Engineer: The target is a bacterial cytoplasmic protein.

Target sequence: MEPHDICFGLNRQTDEESLAAFLRLFSQPRLLETLIPRLSEEEIHRLVETLTGLMRTHLKEAEYHELFLGDSEHHHH

Starting antibody Fv: VH: QVQLVQSGAEVKKPGASVKVSCKASGFTDGIYYDHWVRQAPGQRLEWMGWISSNDDETIYDAKFQGRVTITRDTSASTAYMELSSLRSEDTAVYYCARQEIFFLQKVVWGQGTLVTVSS VL: DIVMTQSPDSLAVSLGERATINCKSSQSLLRSSNKLNALAWYQQKPGQPPKLLIYWADNRLSGVPDRFSGSGSGTDFTLTISSLQAEDVAVYYCKQWYNKHTFGGGTKVEIK

In silico complex, binder last:
């Protein structure tokens, strides 16, 4: 899905595709390098809490380690 | 609850200018487009232009280019539409409408402002 | 600029019967990347702002009765009211947003 085709509220499939495209755009290095230094400490914490909360709610622990941390063989700490 | 509240009706003479305000309340943080649409008595709706809440970029319909100016005051949560060199044909109800960038179905309309241009 | 033409200009339909409104654009409204048509339908009653019924040509907003449906693609679009009710008396507009925004001329729907 191209950036200009992002739309939410149409149907579940389009919402899922739009969210994936939105997150890919948001994660572009030039955007992050520009945006993150401008965020307040509260904004940074709120974003991390939101994203971590979604992973905690919807991923099993092993999936979190494999998919996010890149650690498929270990669960420690 | 979200709402847009427009300034009151105006009576103007030909050649004057009018500036209509549109105050937004209850909206969350986000990127919005504030549209201006008019309707002369018995006529179709006409899109005049919009302003982006993100960077104040404006786009105007060619019919109004050169006569319309759309602006925002972020501190007042208010958008403005100014139409210059008024003619009797500019007599219409002027609406503002707010649309969220990625939720095209989420559109909120102001109540409309009657502008009457007469001698 | 994109020209939007509606037909008919007015339409009289008996209660409970089907009303069909056509909208034609001077160029395709289909966005190739998402396969959606940048076409909306609005309802307007006297003294009120327009009310959005249908967006992306065939997607009915929450709260809009099931008797309203949109169809079509490219340059030819249709709004159908499957069983006209008294409260459906209004003017109906199509609007494109493929490039800028343009409303059609409107179709007045009345009870026969």
């Amino acid at each position: 899905m191209e950036p200009h085709d992002i739309c939410f509220g149409l149907n579940r499939q389009t919402d899922e595709e739009s969210l994936a495209a939105f997150l890919r755009l948001f994660s572009q290095p030039r955007l992050l390098e520009t945006l993150i230094p401008r965020l307040s400490e509260e904004e940074i914490h709120r974003l991390v809490e939101t994203l971590t909360g979604l992973m905690r709610t919807h991923l099993k622990e092993a999936e979190y380690h494999e998919l996010f941390l890149g650690d498929s063989e270990h669960h420690h700490h | 609850q979200v709402q847009l509240v427009q300034s009151g009706a105006e009576v103007k003479k030909p050649g004057a200018s009018v500036k209509v305000s549109c105050k937004a309340s209850g909206f969350t943080d986000g990127i919005y487009y504030d549209h201006w649409v008019r309707q002369a008595p018995g006529q179709r709706l006409e899109w005049m232009g919009w302003i982006s809440s993100n960077d104040d970029e404006t786009i105007y319909d060619a019919k109004f280019q050169g006569r319309v100016t759309i602006t925002r005051d972020t501190s007042a949560s208010t958008a403005y539409m100014e139409l210059s060199s008024l003619r009797s044909e500019d007599t219409a109800v002027y609406y503002c409408a707010r649309q969220e960038i990625f939720f095209l179905q989420k559109v909120v309309w102001g109540q409309g402002t009657l502008v009457t241009v007469s001698s | 600029d994109i020209v939007m033409t509606q037909s008919p200009d007015s339409l009289a339909v008996s209660l409970g019967e089907r009303a069909t409104i056509n909208c034609k654009s001077s160029q395709s409204l289909l966005r190739s990347s998402n396969k959606l048509n940048a076409l909306a339908w609005y309802q307007q009653k006297p003294g009120q702002p327009p009310k959005l019924l249908i967006y992306w040509a065939d997607n009915r907003l929450s709260g809009v009765p099931d008797r309203f449906s949109g169809s079509g693609s490219g340059t030819d679009f249709t709004l159908t009211i499957s069983s006209l009710q008294a409260e459906d008396v209004a003017v109906y507009y199509c609007k494109q947003w493929y490039n800028k925004h343009t409303f059609g001329g409107g179709t007045k729907v009345e009870i026969k």

Analyst: Every structure and outcome here is computed, with prediction rather than an assay deciding each verdict.

Engineer: Numbering sequentially along the binder's heavy (HC) and light (LC) chains, the first step is HC F to M at position 103, LC Y to V at position 55 and LC N to I at position 59. Verdict?

Analyst: The start has no reliable pose to read contacts from. The edits are predicted to be detrimental. The variant cannot be placed either, so the cause is unclear, and the start remains the current lead.

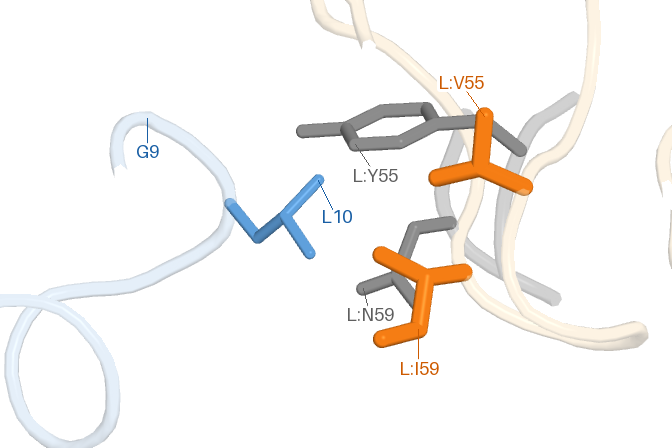
LC Y to V at position 55 and N to I at position 59, with old side chains gray, new ones orange, and target G9 and L10 blue. Dashes in these pictures mark polar contacts in a single prediction; the text counts only contacts that most of the models share.

Engineer: How do HC F to Y at position 103 and LC W to R at position 56 change affinity?

Analyst: They probably leave predicted affinity about unchanged. The pose is still uncertain, and neither edit is kept.

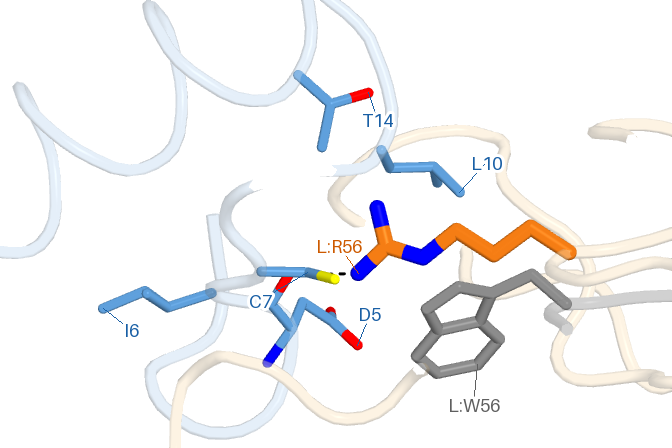
LC W to R at position 56, with target D5, C7 and L10.

Engineer: What follows from HC Q to L at position 105 and LC Y to I at position 55?

Analyst: Decline, as modelled, with no dependable pose to explain it. Both setbacks replace LC Y55, hinting that this tyrosine matters. The current lead stands.

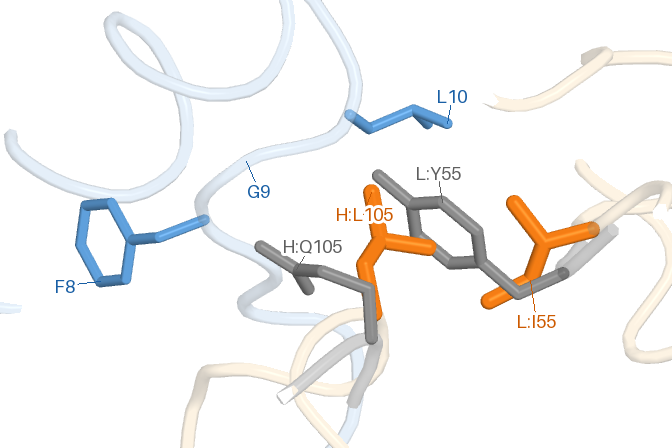
HC Q to L at position 105 and LC Y to I at position 55, with target F8, G9 and L10.

Engineer: Take HC F to Y at position 103, HC L to P at position 104 and LC W to R at position 56. Tighter or looser?

Analyst: Predicted tighter, making this the current lead. A pose emerges: HC Y103 rests against target F8, HC P104 against target C7, and LC R56 meets target D5, hydrogen bonding to its backbone. Only the proline separates this from the second step, so it makes the difference in this background, perhaps by stiffening CDR-H3 into a shape that fits the target loop.

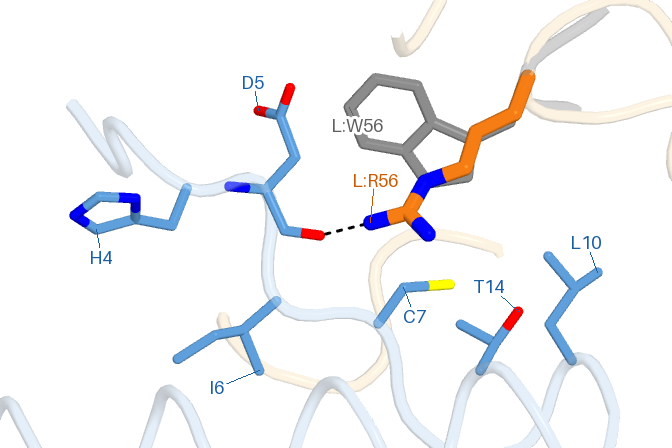
LC W to R at position 56, with target D5, C7 and L10, the old binder laid onto the new pose.

Engineer: Better, worse or tie for HC F to K at position 102, HC Y to L at position 103 and LC N to Y at position 59?

Analyst: HC F102 nestles against target I6, F8 and F22, with a backbone-to-backbone hydrogen bond to F8. HC Y103 also touches target F8, and LC N59 touches target L10. The prediction is much worse, so the edits are dropped. No convincing pose survives. Charged lysine plausibly suits that hydrophobic patch poorly, though any of the edits could contribute.

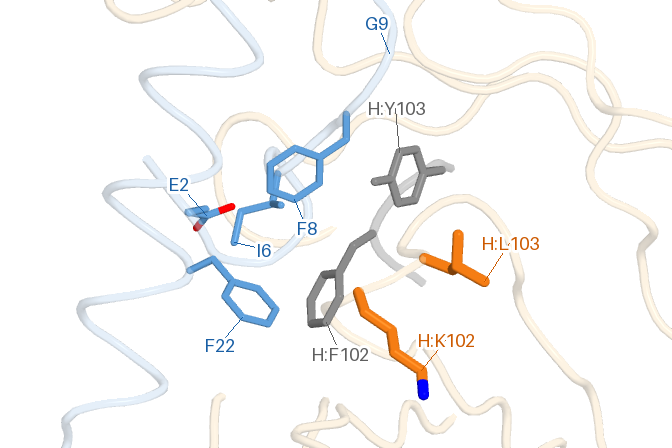
HC F to K at position 102 and Y to L at position 103, with target I6, F8 and F22.

Engineer: Verdict on LC Y to R at position 55 and LC R to M at position 56?

Analyst: LC Y55 covers target C7 and L10, while LC R56 bonds to the target D5 backbone. Detrimental, by prediction, and not kept. LC R55 only grazes target C7, and LC M56 lies against target C7 and L10. Losing the aromatic ring, the hydrogen bond or both probably outweighs methionine's new packing.

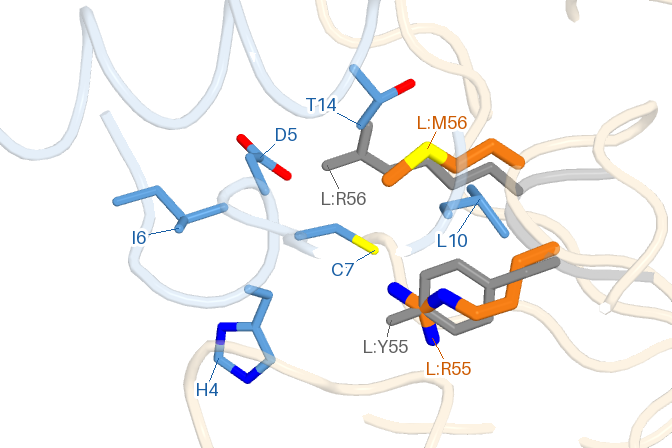
LC Y to R at position 55 and R to M at position 56, with target D5, C7 and L10.

Engineer: How do LC R to G at position 31 and LC L to M at position 36 change affinity?

Analyst: LC R31 forms a salt bridge with target D5, which LC L36 brushes. Predicted affinity is about unchanged, so the current lead stays. Neither new residue holds a steady contact, suggesting the salt bridge adds little, as is common when water competes for the charges.

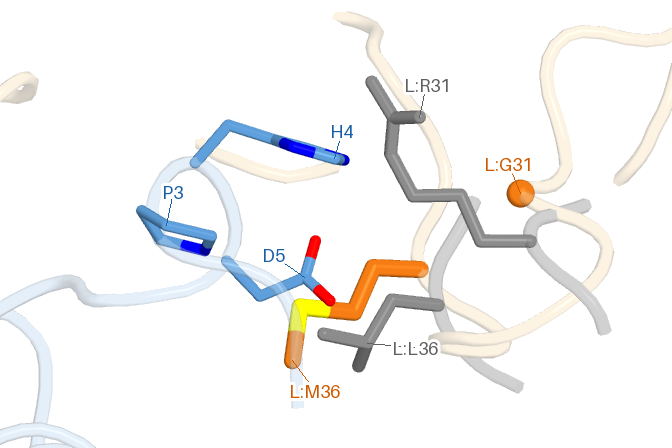
LC R to G at position 31 and L to M at position 36, with target P3, H4 and D5.

Engineer: A verdict on HC F to W at position 102 with HC Q to I at position 105?

Analyst: HC F102 occupies the target's I6, F8 and F22 patch. HC Q105 hydrogen bonds to the target backbone at F8 and G9 and touches L10. Improvement is predicted, and both edits carry forward. HC W102 preserves the phenylalanine's contacts, while HC I105 gives up the hydrogen bonds and sits against target G9 and L10. Nonpolar packing may pay better here, but neither edit is isolated.

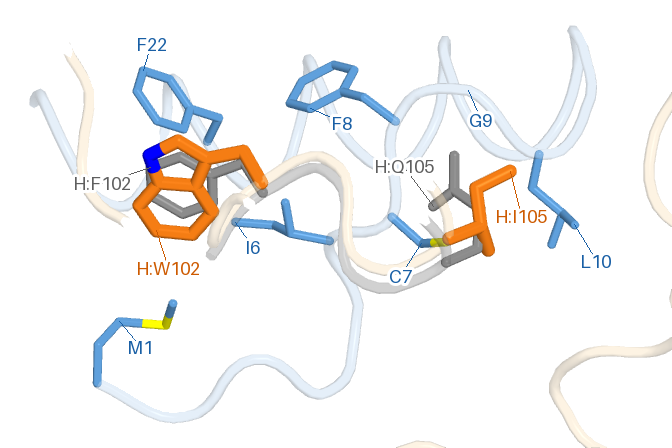
HC F to W at position 102 and Q to I at position 105, with target I6, F8, G9, L10 and F22.

Engineer: Tighter or looser with HC W to F at position 102 and LC N to S at position 34?

Analyst: HC W102 holds the hydrophobic patch and backbone bond, and LC N34 leans on target D5. Tighter, as computed, and this becomes the current lead. HC F102 retains those contacts, LC S34 hydrogen bonds to target D5, and LC L36 now settles against that aspartate. The smaller serine may allow a closer fit, though restoring phenylalanine could also help.

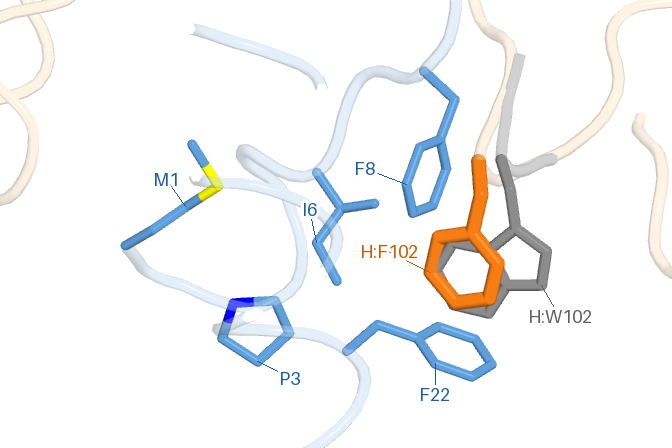
HC W to F at position 102, with target I6, F8 and F22.

Engineer: How would you tag HC F to K at position 102 with HC I to F at position 105?

Analyst: HC F102 contacts target I6, F8 and F22, and HC I105 contacts target G9 and L10. Far worse in the prediction, and discarded. The pose becomes unreliable. Lysine is again a suspect, but phenylalanine may also be too bulky at HC position 105.

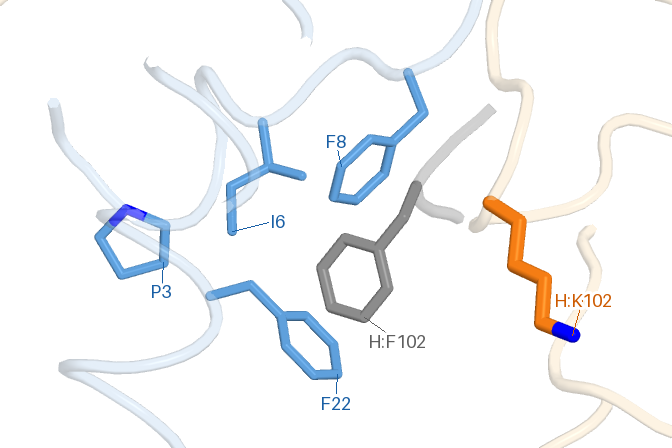
HC F to K at position 102, laid onto the earlier pose, with target I6, F8 and F22.

Engineer: Verdict on HC I to R at position 105 and LC R to H at position 31?

Analyst: HC I105 covers target G9 and L10, while LC R31 now only skims target H4 and D5. The edits are predicted to be strongly detrimental and are dropped. The binder has no clear placement. Since LC R31 seems dispensable earlier, a long, charged side chain beside target L10 is the likelier cause.

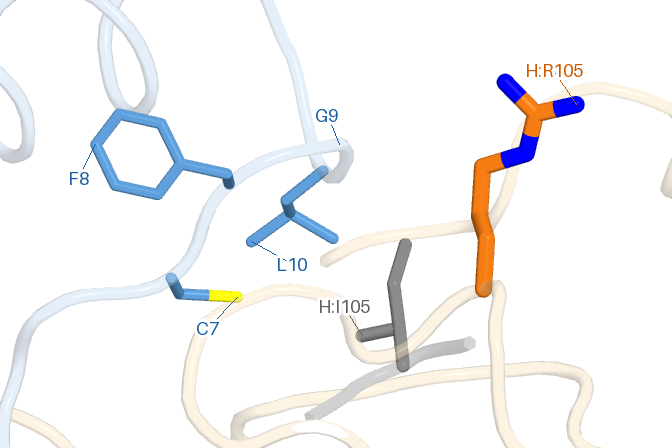
HC I to R at position 105, laid onto the earlier pose, with target G9 and L10.

Engineer: How do HC I to F at position 31 and HC I to Q at position 101 change affinity?

Analyst: HC I31 has no lasting target contact, and HC I101 just reaches target I6. The edits probably raise predicted affinity, and both join the current lead. HC F31 still makes no steady contact and HC Q101 only grazes target I6, so the contacts do not explain the gain.

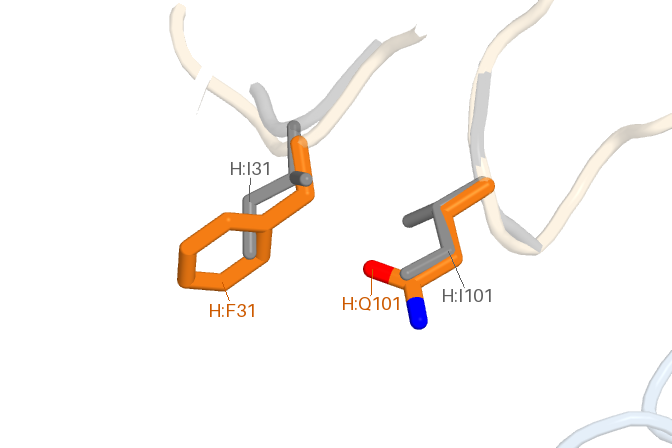
HC I to F at position 31 and I to Q at position 101, with no target residue close enough to draw.

Engineer: A verdict on HC I to K at position 105, LC R to W at position 31 and LC L to T at position 61?

Analyst: HC I105 lies against target G9 and L10, LC R31 brushes target H4, and LC L61 brushes target L10. Decline, predicted to be steep, so nothing is kept. No trustworthy pose remains. As with arginine, positive charge at HC position 105 may be responsible, although the LC edits cloud that reading.

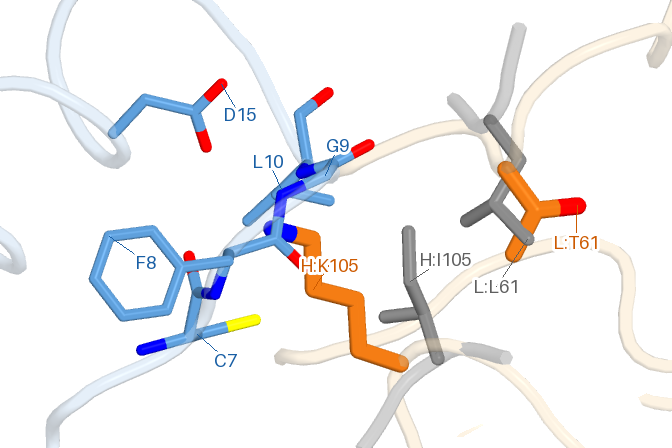
HC I to K at position 105 and LC L to T at position 61, laid onto the earlier pose, with target G9, L10 and D15.

Engineer: Tighter or looser with HC F to V at position 102 and HC P to D at position 104?

Analyst: HC F102 fills the hydrophobic patch, and HC P104 meets target C7. Much looser, as modelled, so the current lead holds. The variant has no settled pose. Valine may be too short to replace the ring, and aspartate trades proline's rigidity for a charge.

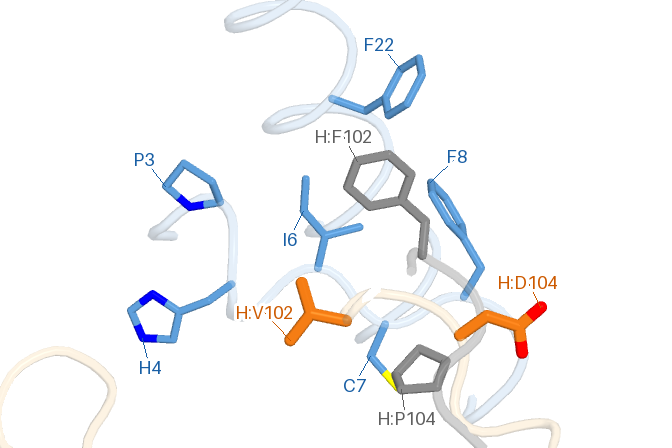
HC F to V at position 102 and P to D at position 104, laid onto the earlier pose, with target I6, C7, F8 and F22.

Engineer: Better, worse or tie for HC P to A at position 104, LC S to Y at position 33 and LC R to F at position 56?

Analyst: HC P104 rests on target C7, LC S33 skims target E2, and LC R56 bonds to the target D5 backbone. Far worse by prediction, and not kept. HC A104 hardly reaches target C7. Yet LC Y33 contacts target M1 and E2, and LC F56 contacts target D5, C7 and L10. Target D5 also regains a salt bridge with LC R31 and a hydrogen bond with LC S34. These gains apparently cannot offset losing the proline, the backbone bond or both.

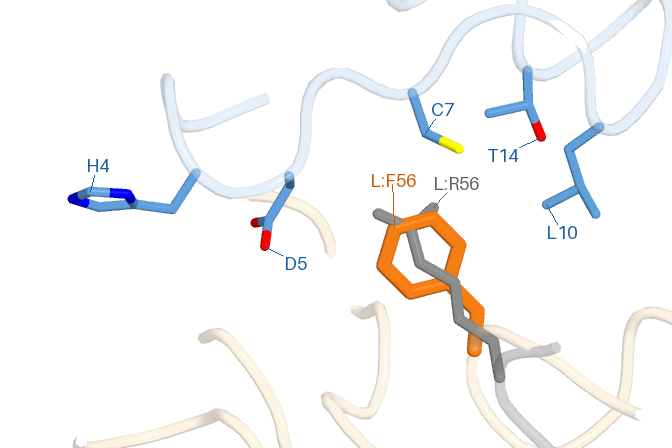
LC R to F at position 56, with target D5, C7 and L10.

Engineer: Which design is best overall?

Analyst: The current lead, carrying HC F31, Q101, Y103, P104 and I105 with LC S34 and R56. It is predicted to bind far better than the start, with moderate confidence in its interface.

Final sequence: VH: QVQLVQSGAEVKKPGASVKVSCKASGFTDGFYYDHWVRQAPGQRLEWMGWISSNDDETIYDAKFQGRVTITRDTSASTAYMELSSLRSEDTAVYYCARQEQFYPIKVVWGQGTLVTVSS VL: DIVMTQSPDSLAVSLGERATINCKSSQSLLRSSSKLNALAWYQQKPGQPPKLLIYRADNRLSGVPDRFSGSGSGTDFTLTISSLQAEDVAVYYCKQWYNKHTFGGGTKVEIK

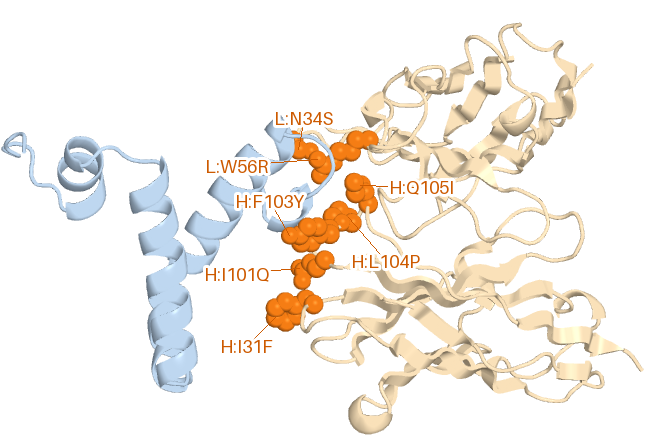
The final complex, with the target pale blue, the binder pale orange, and side chains that differ from the start as orange spheres.

Engineer: What does this target want from a binder?

Analyst: The predictions favor a grip on the target stretch from D5 to N11. In CDR-H3, that means an aromatic at HC position 102 against target I6, F8 and F22, backbone bonded to F8. Beside it go aromatic HC Y103 on target F8, rigid HC P104 on target C7, and compact, nonpolar HC I105 over target G9 and L10.

They also favor aromatic LC Y55 against target C7 and L10, and a hydrogen bond donor, LC R56, reaching the target D5 backbone. LC L36 adds packing against target D5, while polar LC N59 touches target L10 and hydrogen bonds to target N11.

They disfavor lysine or valine at HC position 102, positive charge or phenylalanine at HC position 105, and replacing HC P104, LC Y55 or LC R56, though these warnings all rest on edits made in combination.